The target is an MliC family protein from Paracoccaceae.

Target sequence: MKRVAALMASGALASGAWAQEPATVPLDYQCENGARFALALDRQDDLIYGAILGRPVLLEHVISGSGARYAERDAADRGGRYELWMKGDEAMLNWTTGEDSLTLLSGCRIVE

Starting binder sequence: QKNYTLEEALKYKKESNKLMKKIRKKAKSATPAARQAMSAFIEALEEEVEEMIEEAIEAELEQ

A model of the two together, with the target as the first chain:
Amino acid sequence: MKRVAALMASGALASGAWAQEPATVPLDYQCENGARFALALDRQDDLIYGAILGRPVLLEHVISGSGARYAERDAADRGGRYELWMKGDEAMLNWTTGEDSLTLLSGCRIVE
Amino acid sequence: QKNYTLEEALKYKKESNKLMKKIRKKAKSATPAARQAMSAFIEALEEEVEEMIEEAIEAELEQ
Repeated sequence: MKRVAALMASGALASGAWAQEPATVPLDYQCENGARFALALDRQDDLIYGAILGRPVLLEHVISGSGARYAERDAADRGGRYELWMKGDEAMLNWTTGEDSLTLLSGCRIVE
Repeated sequence: QKNYTLEEALKYKKESNKLMKKIRKKAKSATPAARQAMSAFIEALEEEVEEMIEEAIEAELEQ
């Protein structure tokens, strides 16, 4: 049995797929109170976007001590901004004004 | 009320169109779940842009 290794030569396709992360990752959350929201992470531009309550939401990566934090730019006409905090499979959706933060949705997890 | 001029609304439209075009291009290779969120963003942004333009025009006409 000479060539089980010859079947492994097709690994060029696997290597190509292995080397390429998806450019856009779905973030479909269900939270502990039953709320659902769906976003997309754009890995190339490091942005998260989607719609929340019919409104377009564009979140930019911000520096965080723990987990990953993405927030809208300040929007004076709304008095605050959405912020998504993510750690592992868990997320929270916050409403932030200056340095203050109000949690809107917690215990949010990716659904299948 | 509105906190922007017609000029500002038209600039937002122009930048939004560039972003939506980029996202539509990326959506062609996205998974169905990611594409759904990307499409929801595009639809919501198109509606927001249209509303901003209409409100800005109405505000100028009331001057």

All structures and changes in binding described here come from computation, not measurement.

The first mutant is I23V/T31S. Ile23, in the binder's first helix, rests on target Tyr49, and Thr31, in the loop between the helices, grazes target Pro26. With these swaps in place, the target is predicted to be engaged far better, and the mutant becomes the parent, the design on which further swaps are made. Val23 keeps the Tyr49 contact, while Ser31 brushes target Thr24 as well as Pro26. Smaller side chains may let the binder settle more comfortably, though neither swap can be credited alone.

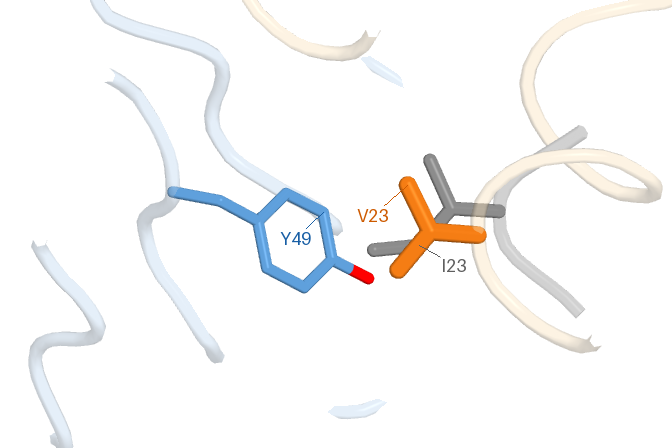
I23V beside target Tyr49, with the old side chain gray, the new one orange and the target's residues blue. Dashes in these pictures mark polar contacts in a single prediction; the description keeps to bonds found in a majority of the models.

A33Y/F41W enlarges two residues of the second helix. Ala33 sits on target Pro26, and Phe41 lies across target Tyr49, Gly50, Pro56, Val57 and Leu58. Modeling suggests that the binder loses much of its affinity. No reliable pose emerges, perhaps because one or both of the larger rings cannot be accommodated.

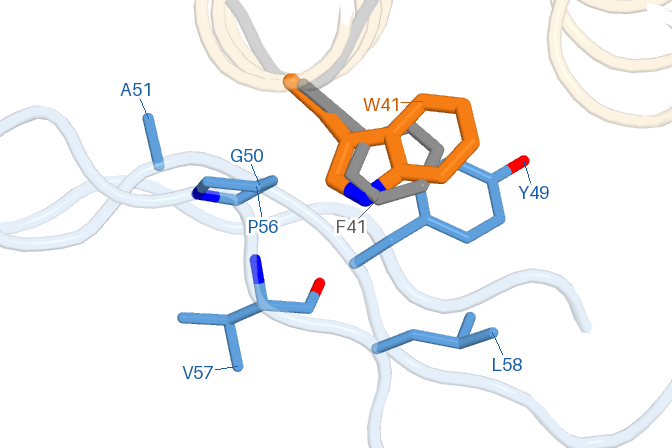
F41W among target Tyr49, Gly50, Ala51 and Pro56 to Leu58.

F41L/L45Y removes the ring from that same patch and puts one in place of binder Leu45, which touches target Pro56. For this mutant, predicted affinity declines steeply. The binder cannot be placed with confidence, which suggests that an aromatic ring one turn along the helix is no substitute for Phe41.

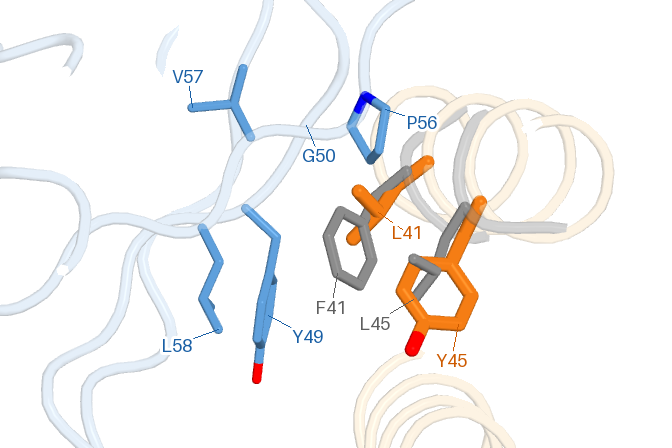
F41L/L45Y laid onto the parent's pose, with target Tyr49, Gly50 and Pro56 to Leu58.

F41R changes only the phenylalanine over the Tyr49 and Pro56 patch. With arginine there, the target is expected to be engaged far worse than by the parent. Again there is no dependable pose, and this time the loss belongs to position 41. A flexible, charged side chain is probably a poor replacement for a flat ring on a largely nonpolar surface.

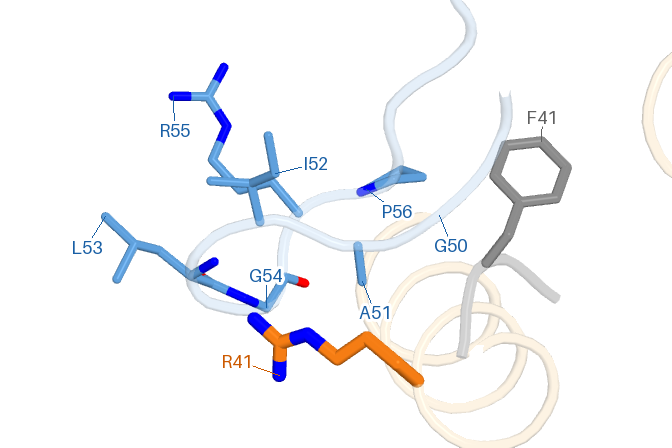
F41R laid onto the parent's pose, with target Gly50 through Pro56.

In K22I/A34L/A40H, the binder's Lys22 starts out paired with target Asp45, its Ala34 rests on target Pro26, and its Ala40 skims target Ala51. The modeled binder loses a great deal of affinity. Ile22 finds no lasting partner, His40 still only skims Ala51, and Leu34 spreads over target Thr24, Val25, Pro26 and Ala40. Meanwhile binder Lys26 loses its salt bridge to Asp45, and binder Ala37 shifts from target Ala40 to Ala38. The added bulk may be nudging the helices out of place.

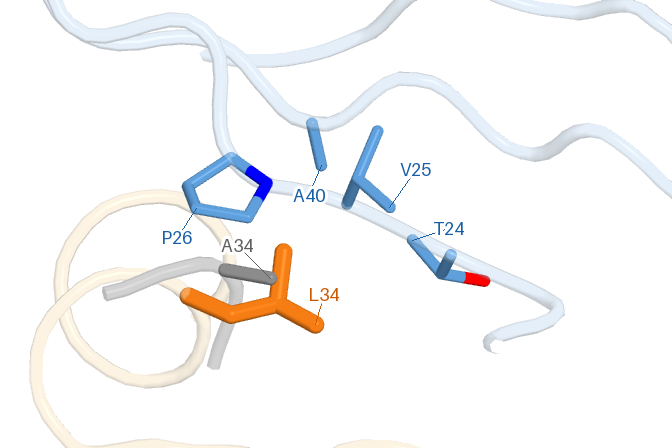
A34L with target Thr24, Val25, Pro26 and Ala40.

N3V/E54R alters Asn3, near the binder's N-terminus, and Glu54, late in its second helix, neither of which holds on to the target. Computed affinity holds steady, and the parent is kept. The new residues make no regular contact either, which likely explains why even a charge reversal passes unnoticed.

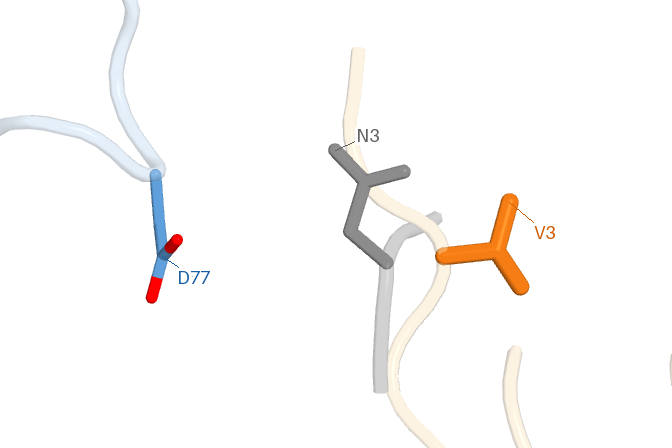
N3V with target Asp77.

Q1D replaces the binder's first residue, which just reaches target Asp77. With the swap in place, the target is predicted to be engaged about as well as before, and the swap is not retained. Asp1 brushes Asp77 too, but a mobile chain end can presumably avoid much of the repulsion between like charges.

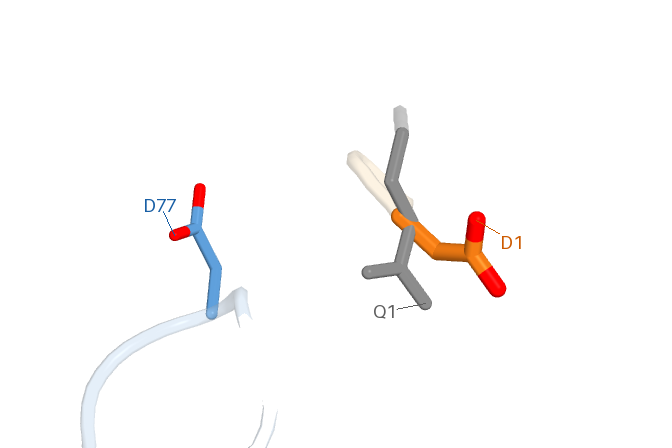
Q1D with target Asp77.

A33S/A40Y changes the binder alanines that lie against target Pro26 and at the edge of target Ala51. Modeling suggests a loss of affinity. Ser33 stays on Pro26, while Tyr40 and binder Ala37 both pick up target Ala38. The hydroxyl may suit the proline ring poorly, or the tyrosine may crowd the helix, and the two effects cannot be separated.

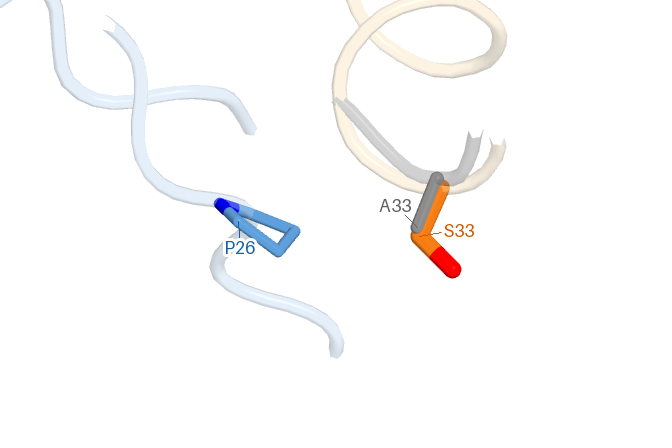
A33S with target Pro26.

A30L/S31N/A34W involves the loop residues Ala30 and Ser31, both lightly touching target Thr24, and Ala34, which shares target Pro26 with Ser31. Predicted affinity declines, and the binder adopts a different pose. Leu30 and Asn31 lose touch with the target, while Trp34 hydrogen-bonds to the backbone of target Gly79 and lies against Trp95, Thr97 and Asp100 to Leu102. The larger residues probably no longer fit the original site.

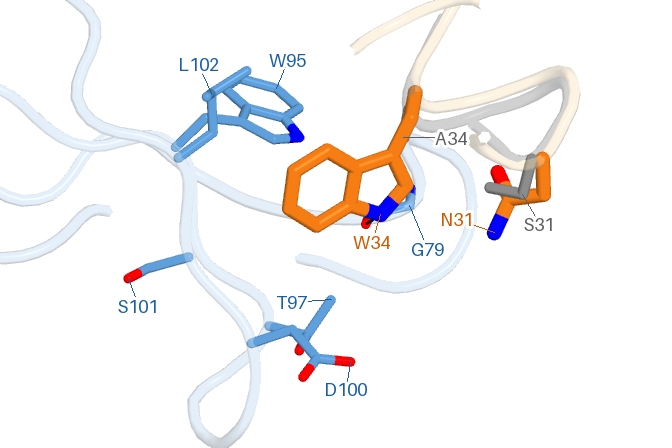
A34W and S31N with target Gly79, Trp95, Thr97 and Asp100 to Leu102, the parent laid onto the mutant's pose.

Next comes Q1K/K26R/A37E. Binder Gln1 grazes target Asp77. Lys26, in the first helix, forms salt bridges with target Asp42 and Asp45 and a hydrogen bond with Gln44, and Ala37 nestles against target Leu39 and Ala40. The mutant is predicted to engage the target far worse, and it docks differently. Arg26 pairs with target Asp100, Glu37 pairs with target Arg55 and Arg78, and Lys1 lands near the like charge of target Arg36. A large, charged residue in Ala37's close, nonpolar setting is one plausible cause of the move.

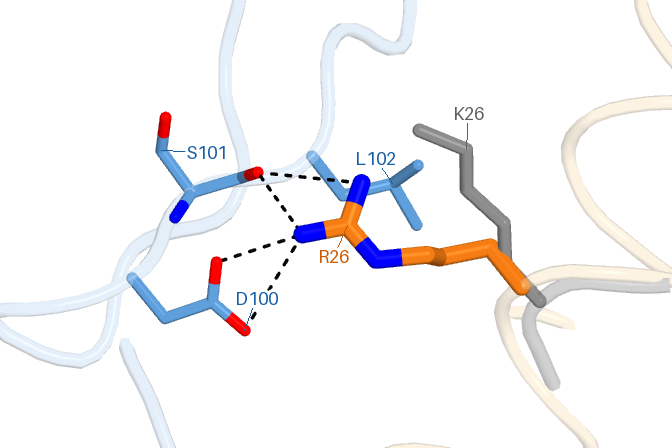
K26R with target Asp100, Ser101 and Leu102, the parent laid onto the mutant's pose.

A37S/A44E/L61E makes three residues of the second helix polar. Ala37 meets target Leu39 and Ala40, Ala44 meets target Arg55 and Pro56, and Leu61 has no steady partner. In the model, the binder loses affinity. Ser37 keeps its neighbors and adds a hydrogen bond to the Leu39 backbone, while Glu44 extends to target Gly54 without forming a salt bridge to Arg55. These contacts may not repay the cost of stripping water from polar groups.

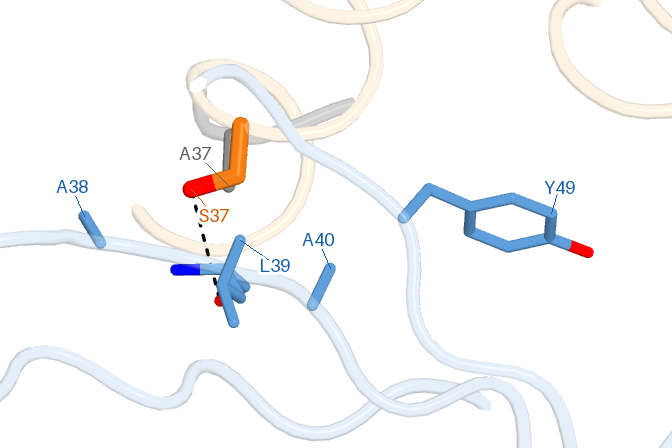
A37S with target Ala38, Leu39, Ala40 and Tyr49.

Y12K replaces a first-helix tyrosine that makes no consistent contact with the target. Computed affinity improves, and this mutant becomes the parent. Lys12 has no consistent contact either, although binder Lys2 now leans on target Asp77. The contacts do not fully explain the gain, but added positive charge may suit the acidic target loop bearing Asp74 and Asp77.

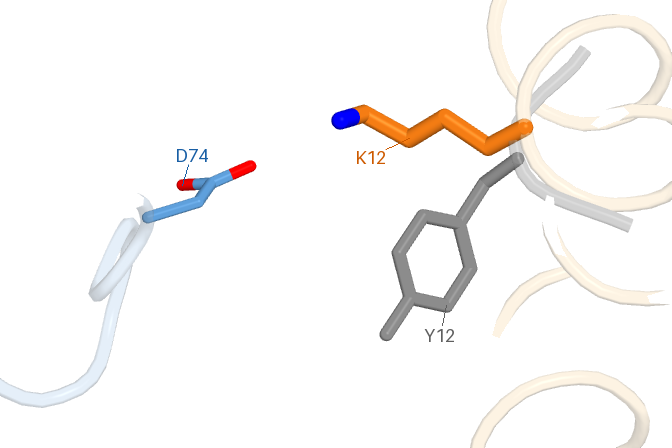
Y12K with target Asp74.

F41M/L45A changes the binder's ring on the Tyr49 patch and the leucine beside it on target Pro56. With these swaps, the target is expected to be engaged far worse. Ala45 still touches Pro56, and Met41 keeps Tyr49, Gly50 and Pro56 but lets go of Val57 and Leu58. Farther away, binder Lys22, Lys26 and Met38 lose their links to target Asp45, Gln44 and Thr24, respectively. Thinner coverage of the patch seems to loosen the wider interface.

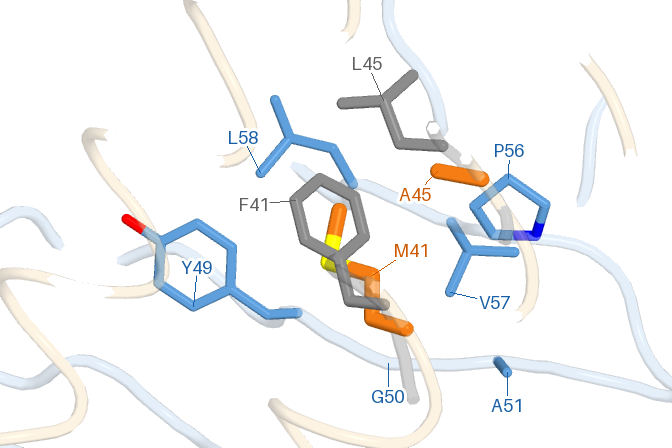
F41M/L45A with target Tyr49 to Ala51 and Pro56 to Leu58.

L19Y/K22S/K26E reworks the first helix, where Leu19 rests on target Leu58, Lys22 pairs with target Asp45, and Lys26 with both Asp42 and Asp45. Modeling points to a large loss of affinity, with no credible pose. Glu26 would bring a negative charge up to the aspartates, a likely source of trouble, though the other swaps may contribute.

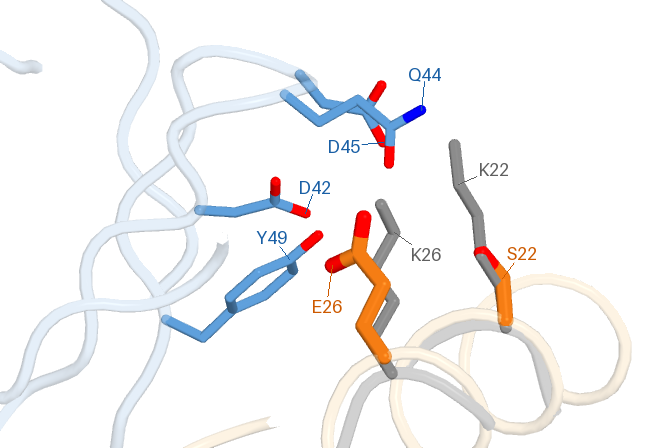
K26E and K22S laid onto the parent's pose, with target Asp42, Gln44, Asp45 and Tyr49.

A34L/L45P alters the binder alanine on target Pro26 and the leucine on target Pro56. Predicted affinity falls sharply, and the position of the binder becomes uncertain. Proline lacks the backbone NH needed within a helix and may distort the stretch that carries Phe41, while Leu34 may add crowding.

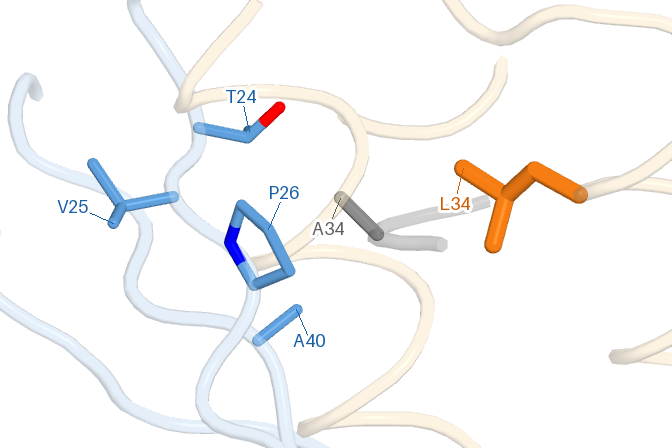
A34L laid onto the parent's pose, with target Thr24, Val25, Pro26 and Ala40.

A40D puts a charge on the binder position that skims target Ala51. The target is predicted to be engaged about as well as by the parent, which stays unchanged. Asp40 makes the same glancing contact, and binder Ala30 settles onto target Thr24. Position 40 probably lies at the rim, where a short carboxylate can remain in water.

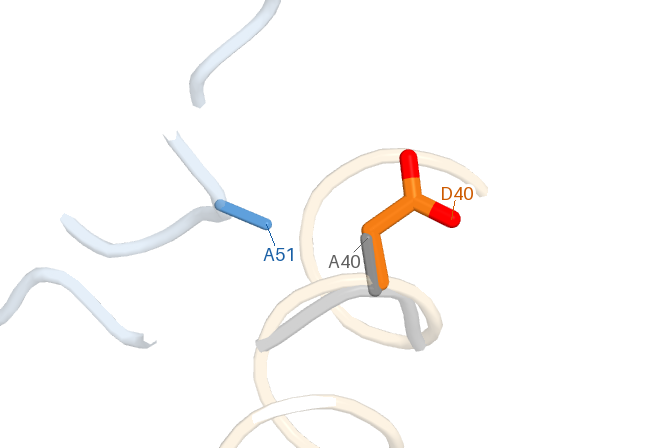
A40D with target Ala51.

A30V enlarges the loop alanine that lightly touches target Thr24. Modeling suggests that the binder loses affinity. Val30 presses more fully on Thr24, but binder Met38 loses that residue, and binder Lys26 gives up its packing against target Asp42 and its hydrogen bond to Gln44. The branched side chain appears to win one contact at its neighbors' expense.

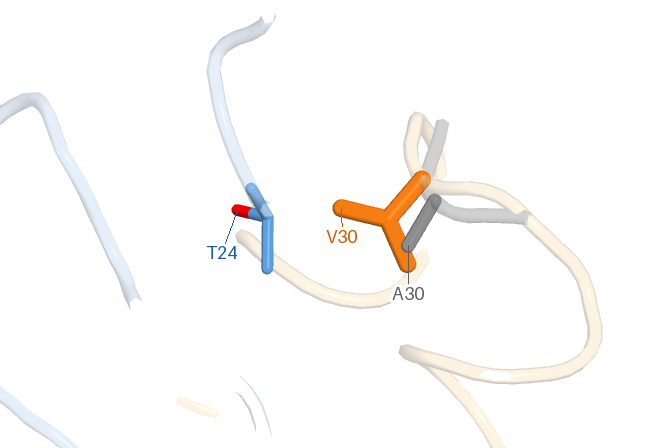
A30V with target Thr24.

In Q1S/K22E/E46K, binder Gln1 and Glu46 have no stable target contact beforehand, while Lys22 forms its salt bridge with target Asp45. Predicted affinity improves, and the mutant becomes the parent. None of the new residues holds the target. Binder Lys26 instead trades its hydrogen bond to target Gln44 for a hydrogen bond and packing with Tyr49, and Ala30 closes on target Thr24. Binder Lys2 and Ala44 release target Asp77 and Arg55, respectively. The gain may come from this resettling and cannot be assigned to one swap, but the Lys22 salt bridge is evidently dispensable here.

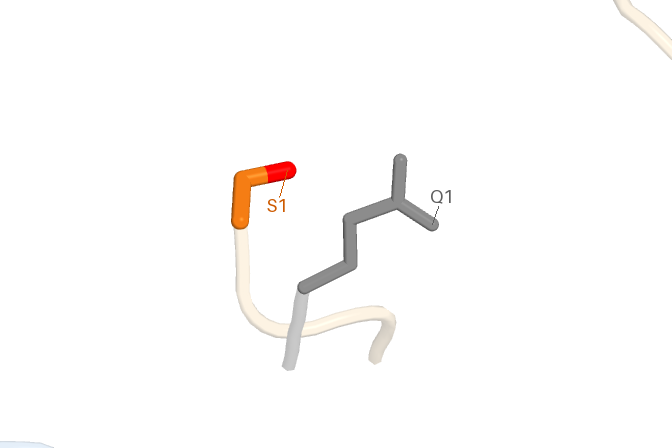
Q1S, with no target residue near enough to be drawn.

A33W places a large ring where binder Ala33 meets target Pro26. With it, the target is expected to be engaged worse than by the parent. Trp33 stays on Pro26, binder Ser31 gains a backbone hydrogen bond with target Thr24, and binder Ala34 reaches target Val25. These added contacts do not explain the loss, though accommodating the ring may strain the fit.

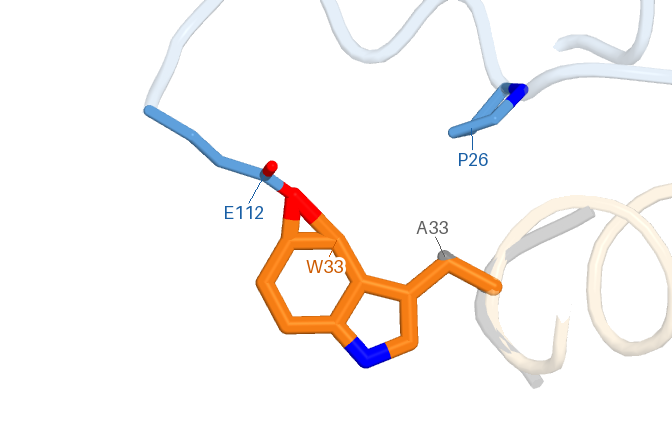
A33W with target Pro26 and Glu112.

The best design overall is the Q1S/K22E/E46K mutant, which also carries I23V, T31S and Y12K and is predicted to bind far better than the starting binder.

Final binder sequence: SKNYTLEEALKKKKESNKLMKEVRKKAKSASPAARQAMSAFIEALKEEVEEMIEEAIEAELEQ

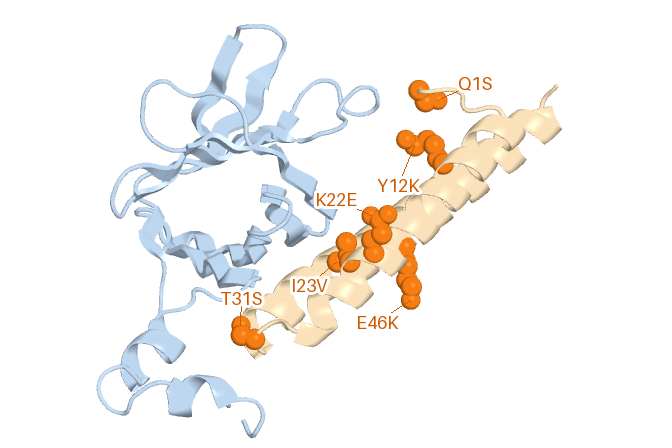
The final complex, with the target pale blue, the binder pale orange and the side chains that differ from the start as orange spheres.

Against this target, the predictions favor a broad, close-fitting nonpolar face centered on binder Phe41, which covers target Tyr49, Gly50 and Pro56 to Leu58. Every mutant replacing it fares far worse, although only arginine is tested alone. Around it, binder Leu19 meets target Leu58, Val23 and Met38 meet Tyr49, and Ala44 and Leu45 meet Pro56. Alanine is preferred at binder positions 30, 33, 34 and 37, which approach target Thr24, Pro26, Leu39 and Ala40. The evidence is direct at 30 and 33 and comes from combined swaps at 34 and 37.

At the edges, the predictions favor complementary charge. In the confidently modeled final complex, binder Lys26 bridges target Asp42 and Asp45 and hydrogen-bonds to Tyr49, Lys12 pairs with target Asp74, Glu48 pairs with target Arg78, and Tyr4 hydrogen-bonds to target Asp77. Binder positions 1, 3, 22 and 54 allow more freedom, and 40 accepts aspartate. The changes to avoid are bulk or polarity at the closely packed alanines, loss of Phe41, an acid at 26 and proline within the second helix, even where a swap offers a new contact.